Engineer: Which surface does this antibody Fv cover on its target, a phage tail protein from Campylobacterales?

Target: MKKITINGKEVTVREPKVRDMRAVAHHASEEDKEVHLIANLTGMSVDEIDDLSVQDYKKLQKELHDFLA

Starting design: VH: EVQLVESGGGLVQPGGSLRLSCAASGFTFSRTLMSWVRQAPGKGLEWVANIDPKNNKTYYLDSLKGRFTISRDNAKNSLYLQMNSLRAEDTAVYYCARDGYNLFEEGKPWGQGTLVTVSS VL: DIQMTQSPSSLSASVGDRVTITCRASQGIDIDLAWYQQKPGKAPKLLLYAIDILQSGVPSRFSGSGSGTDFTLTISSLQPEDFATYYCQQDYSDPWTFGQGTKVEIK

Analyst: It covers a helical face with acidic patches around E30 to E34 and D50 to D51, beside a stretch bearing K58, K62, H65 and L68. Numbering runs sequentially along each chain, and antibody residues are marked heavy or light. Every structure and binding outcome here is computed, not measured.

Engineer: The starting design is our reference until a variant beats it. Does light I53W damage the interface?

Analyst: Yes, predicted binding suffers. In CDR-L2, isoleucine rests against target K62 and H65. Tryptophan hydrogen-bonds to H65 and reaches L68 and A69, but the antibody shifts, separating heavy Y101 from K58 and heavy L103 from E34 and Q61. The bulky ring seems to cost more than it gains.

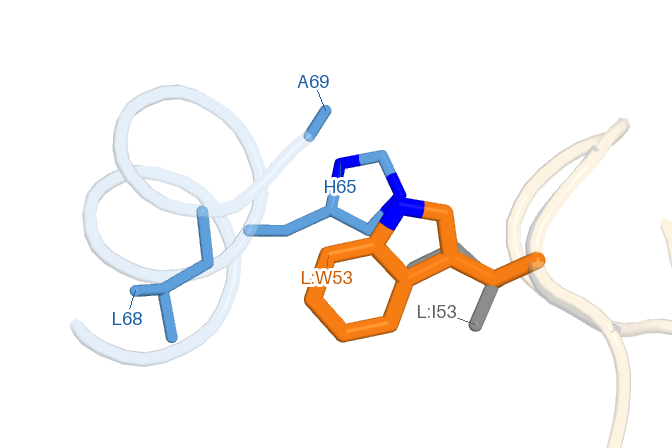
Light I53W near target H65, L68 and A69, with the old binder overlaid on the new pose, the old side chain gray, the new orange and target residues blue. The close-ups each come from a single predicted structure, whose polar contacts are dashed; the discussion ignores those that don't recur across predictions.

Engineer: Rank light D30S against the reference.

Analyst: The reference is predicted to bind more strongly. This CDR-L1 aspartate only brushes target K59, and serine makes no lasting contact. Even a loose attraction between opposite charges may be worth keeping.

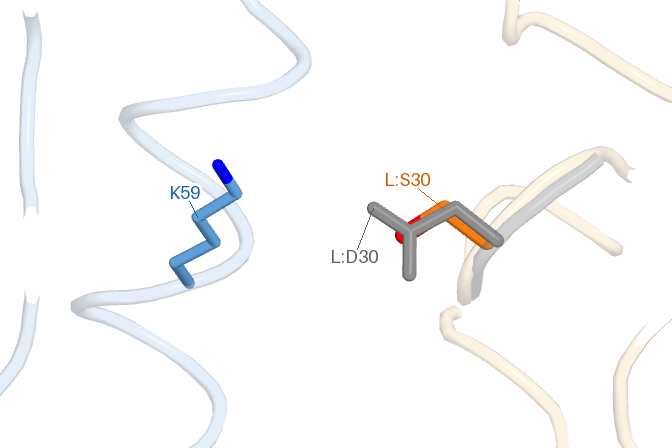
Light D30S beside target K59.

Engineer: Should I expect heavy D99E to boost binding?

Analyst: Yes, a boost is predicted, and this becomes the reference. The CDR-H3 aspartate has no steady target contact, while the longer glutamate grazes V54. So faint a touch does not really explain the gain.

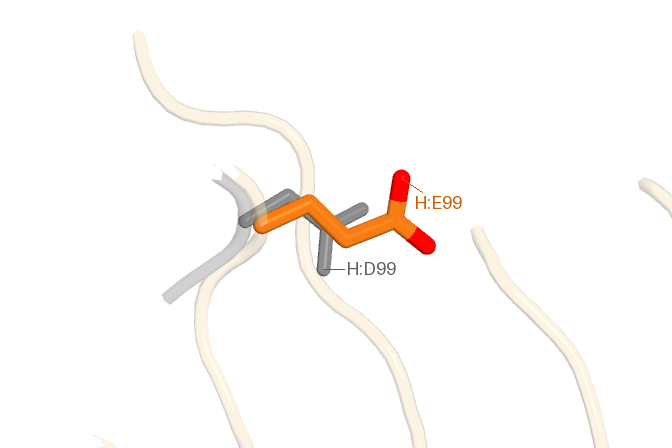
Heavy D99E, with no target residue close enough to draw.

Engineer: Would light I53V harm the interface?

Analyst: Yes, predicted binding suffers badly, and the complex cannot be placed with confidence. Valine is just one carbon smaller, so isoleucine's full reach toward target K62 and H65 may matter.

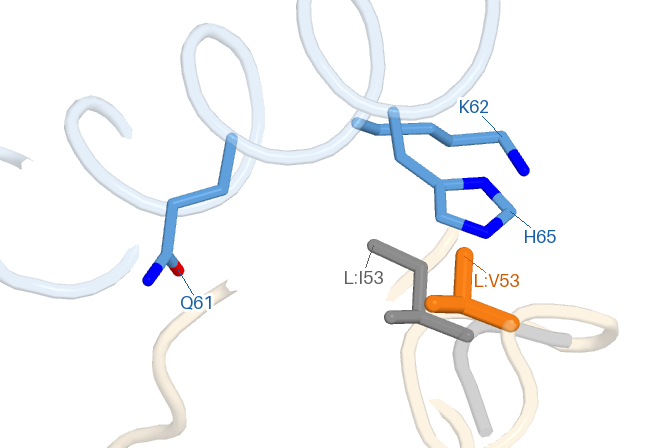
Light I53V near target Q61, K62 and H65.

Engineer: Which binds more strongly, heavy E99K or the reference?

Analyst: The reference, according to the prediction. Lysine grazes target V54 just as glutamate does, and heavy T28 and T32 even gain hydrogen bonds to target D32 and E31. The contacts leave the decline unexplained, though the position may prefer a long side chain with negative charge.

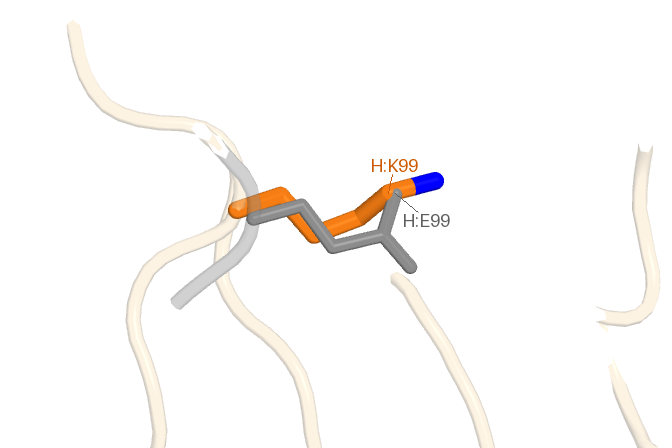
Heavy E99K, with no target residue within drawing range.

Engineer: Can I expect a gain from heavy F27S?

Analyst: No, expect a steep decline, with no reliable modelled arrangement. The phenylalanine hardly meets target E31, but an aromatic here commonly supports CDR-H1 from within. Serine may unsettle the loop that presents heavy T28 and R31 to the target.

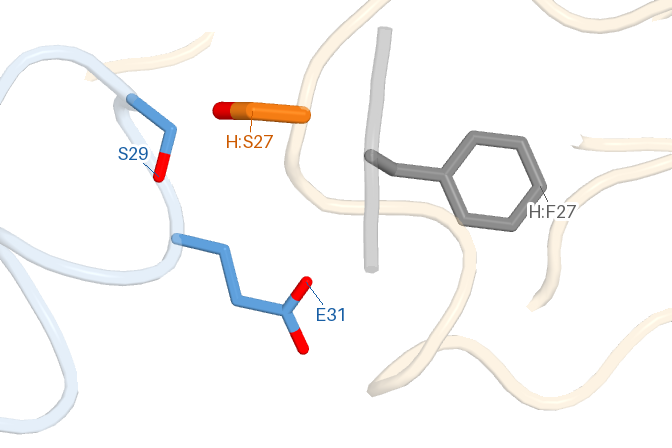
Heavy F27S near target S29 and E31.

Engineer: Does heavy E105N hurt the interface?

Analyst: Yes, predicted binding weakens. The CDR-H3 glutamate skims target E30, whereas neutral asparagine settles against it. Removing like charges sounds helpful, but heavy L103 loses its packing with E34 and Q61, which may outweigh heavy F104's added contact with M21 and L37.

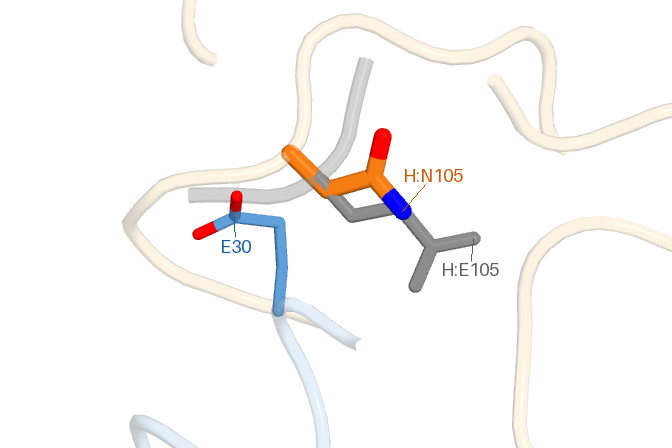
Heavy E105N beside target E30.

Engineer: How does heavy L103T rank against the reference?

Analyst: The reference has the stronger predicted binding. This CDR-H3 leucine nestles among target E34, Q61 and L64. Threonine keeps the backbone hydrogen bond to E34 and adds its own, but gives up the packing, and heavy N102 loses its bond to E34. A short polar group seems a poor substitute for hydrophobic bulk.

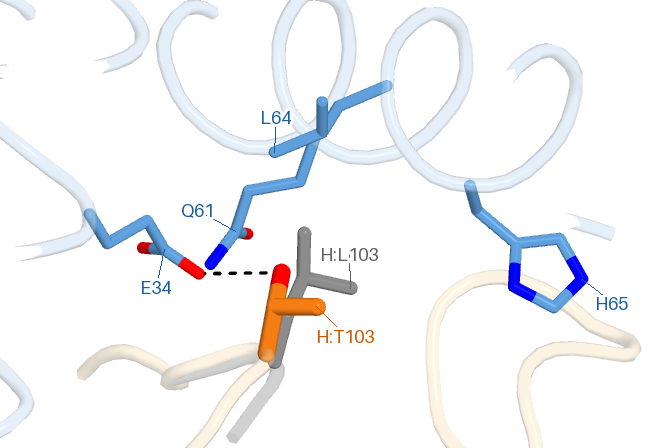
Heavy L103T among target E34, Q61, L64 and H65.

Engineer: Should light A50W strengthen binding?

Analyst: No, expect a large drop. The CDR-L2 alanine has a backbone hydrogen bond with target K62. Tryptophan instead leans on Q61 and H65, and the antibody moves. Heavy R98 gains salt bridges to E30 and E31, but heavy Y101 and L103 lose packing, suggesting too little room for the ring.

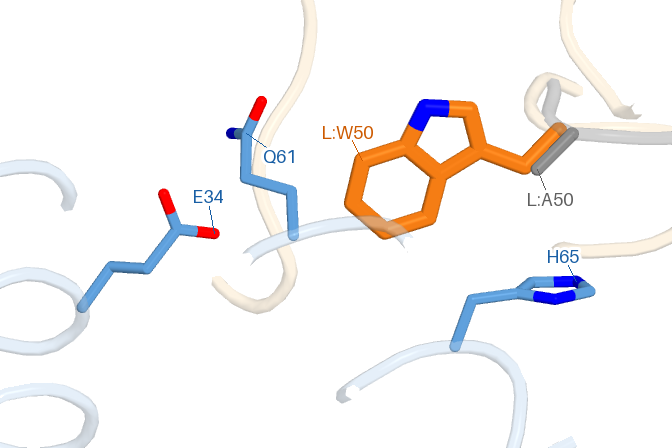
Light A50W near target E34, Q61 and H65, with the old binder overlaid on the new pose.

Engineer: Is light I53F damaging?

Analyst: Yes, severely so in the prediction. Phenylalanine keeps target H65 but loses K62, and the shifted antibody again gives up heavy Y101 and L103 packing. With tryptophan and valine also worse, this site appears to need isoleucine's particular size and shape.

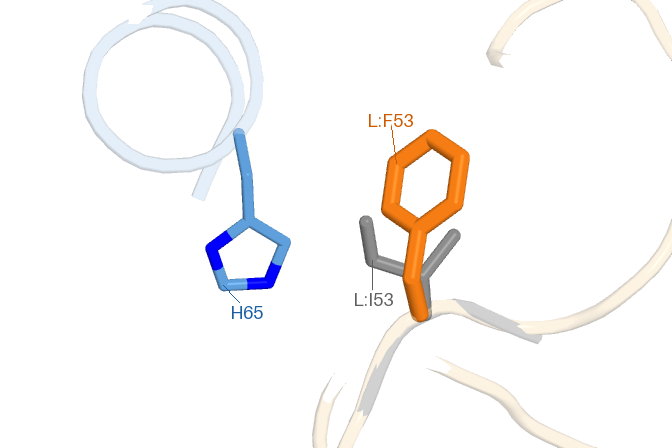
Light I53F beside target H65, with the old binder superimposed on the new pose.

Engineer: Rank light D32E against the reference.

Analyst: The reference is predicted to bind far more strongly, and the variant's placement is uncertain. In CDR-L1, aspartate lies against target Q55 and forms a salt bridge with K58. Glutamate keeps the charge, so its extra length probably spoils the fit.

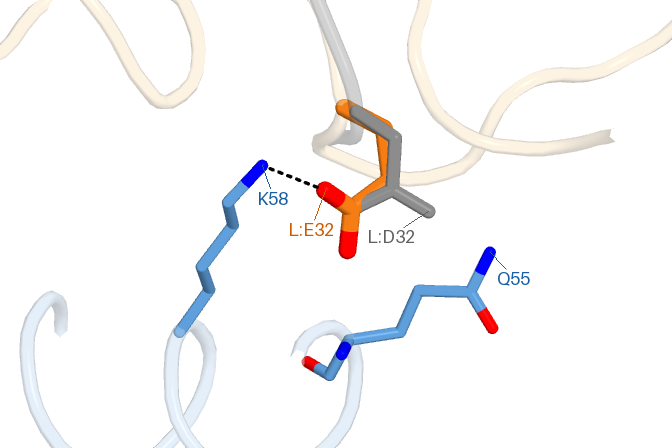
Light D32E near target Q55 and K58.

Engineer: Should I expect a boost from light D94N?

Analyst: Yes, predicted binding improves, so it joins heavy D99E in the reference. Neither residue at this CDR-L3 position holds a target contact, and heavy N102 actually loses its hydrogen bonds to E30 and E34. The contacts do not account for the improvement.

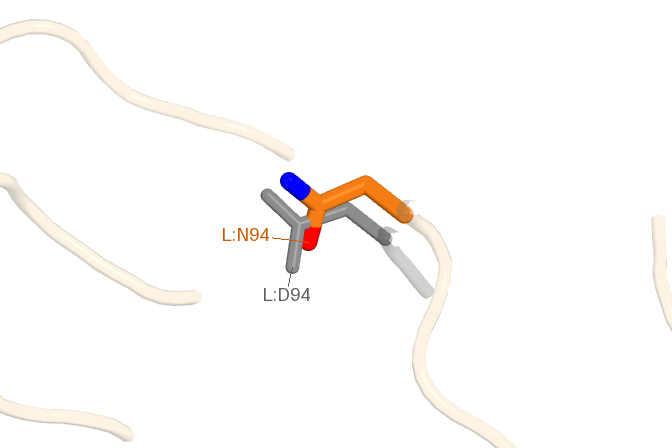
Light D94N, with no target residue near enough to show.

Engineer: Would heavy F104L damage the interface?

Analyst: Yes, modelled binding suffers. The CDR-H3 phenylalanine spans target E30, E34, L37 and L68, while leucine retains only E30. Hydrophobicity alone seems insufficient without the ring's breadth.

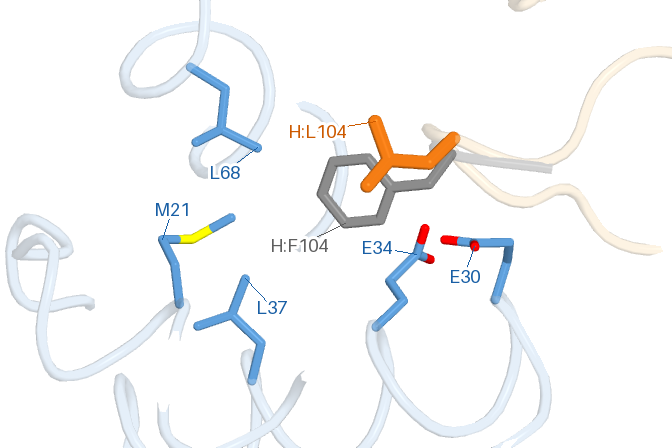
Heavy F104L among target M21, E30, E34, L37 and L68.

Engineer: Which is stronger, heavy N102Y or the reference?

Analyst: Neither; they look equivalent in the prediction, so the reference stays. This CDR-H3 asparagine now only brushes target E31, E34 and Q61. Tyrosine presses against E31, E34 and Y57, but heavy Y101 loses K58 and heavy L103 loses Q61. The gains and losses may cancel.

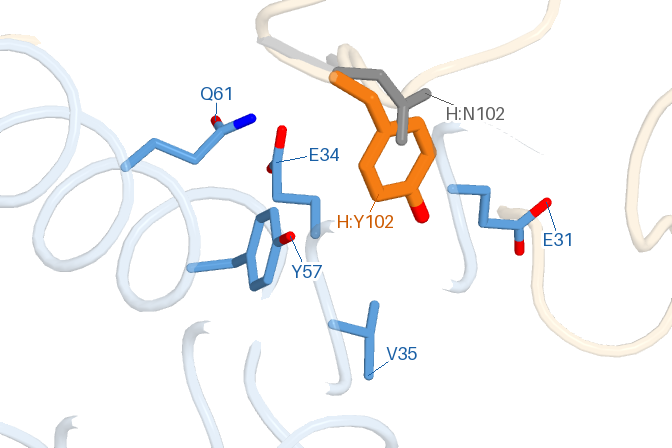
Heavy N102Y near target E31, E34, V35, Y57 and Q61.

Engineer: Will light I31L boost binding?

Analyst: No, expect a sharp decline. The CDR-L1 isoleucine lies across target K58, K59 and K62, whose long carbon stems offer a nonpolar surface. Leucine keeps only K58, and added heavy-chain contacts with E30 do not appear to compensate. The two residues are isomers, so branching probably matters.

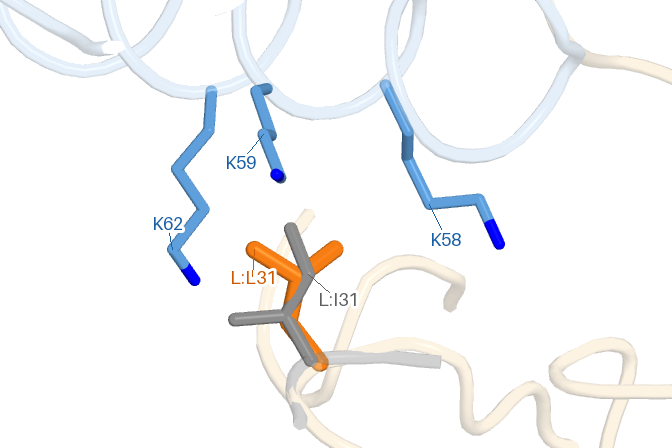
Light I31L against target K58, K59 and K62.

Engineer: Does heavy N102V harm the interface?

Analyst: No, it is predicted to benefit binding and becomes the reference. Valine replaces asparagine's glancing contacts with packing against target E30 and E31, while light D30 gains a salt bridge to K59. A compact nonpolar group may fit here without displacing its neighbors, as tyrosine seems to do.

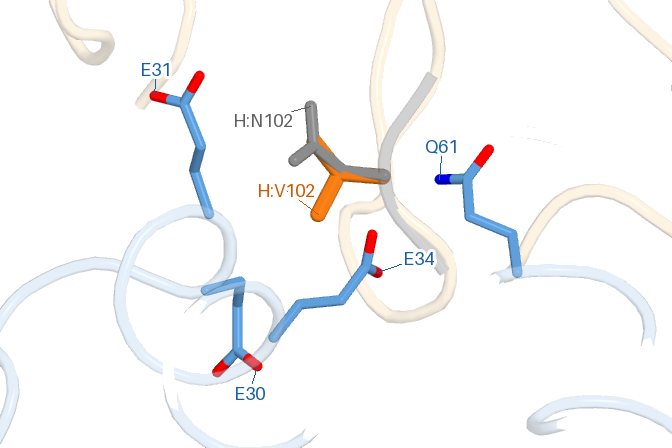
Heavy N102V near target E30, E31, E34 and Q61.

Engineer: Which design is best overall?

Analyst: The one combining heavy D99E, heavy N102V and light D94N. Its predicted binding is far better than the starting design's, and its interface is modelled with confidence.

Final design: VH: EVQLVESGGGLVQPGGSLRLSCAASGFTFSRTLMSWVRQAPGKGLEWVANIDPKNNKTYYLDSLKGRFTISRDNAKNSLYLQMNSLRAEDTAVYYCAREGYVLFEEGKPWGQGTLVTVSS VL: DIQMTQSPSSLSASVGDRVTITCRASQGIDIDLAWYQQKPGKAPKLLLYAIDILQSGVPSRFSGSGSGTDFTLTISSLQPEDFATYYCQQDYSNPWTFGQGTKVEIK

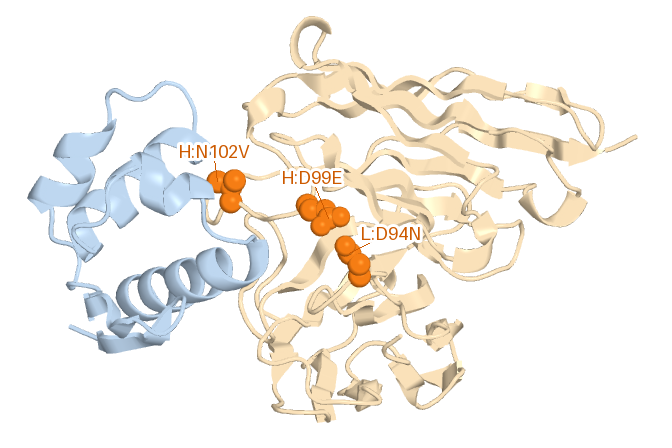
The whole final complex, with the target pale blue, the binder pale orange and side chains that differ from the start as orange spheres.

Engineer: What does this target want from a binder?

Analyst: The predictions favor acids facing its lysines: light D30 at K59, light D32 and D91 at K58, and light D52 at K62. Basic residues meet its acids, with heavy R31 at target D32 and D50 and heavy K54 at D51, though neither is varied here.

They also favor closely fitted side chains: isoleucine at light 31 and 53, small alanine at light 50, and a CDR-H3 with Y101 against K58, compact V102, hydrophobic L103 and aromatic F104. Away from the main contacts, they prefer heavy F27, E99 and E105 and light N94.

The changes to avoid are aromatics at light 50 or 53, smaller side chains at heavy 27, 103 or 104, and even conservative swaps at light 31, 32 or 53. New contacts bring no predicted gain in any variant where heavy Y101 or L103 loses its packing.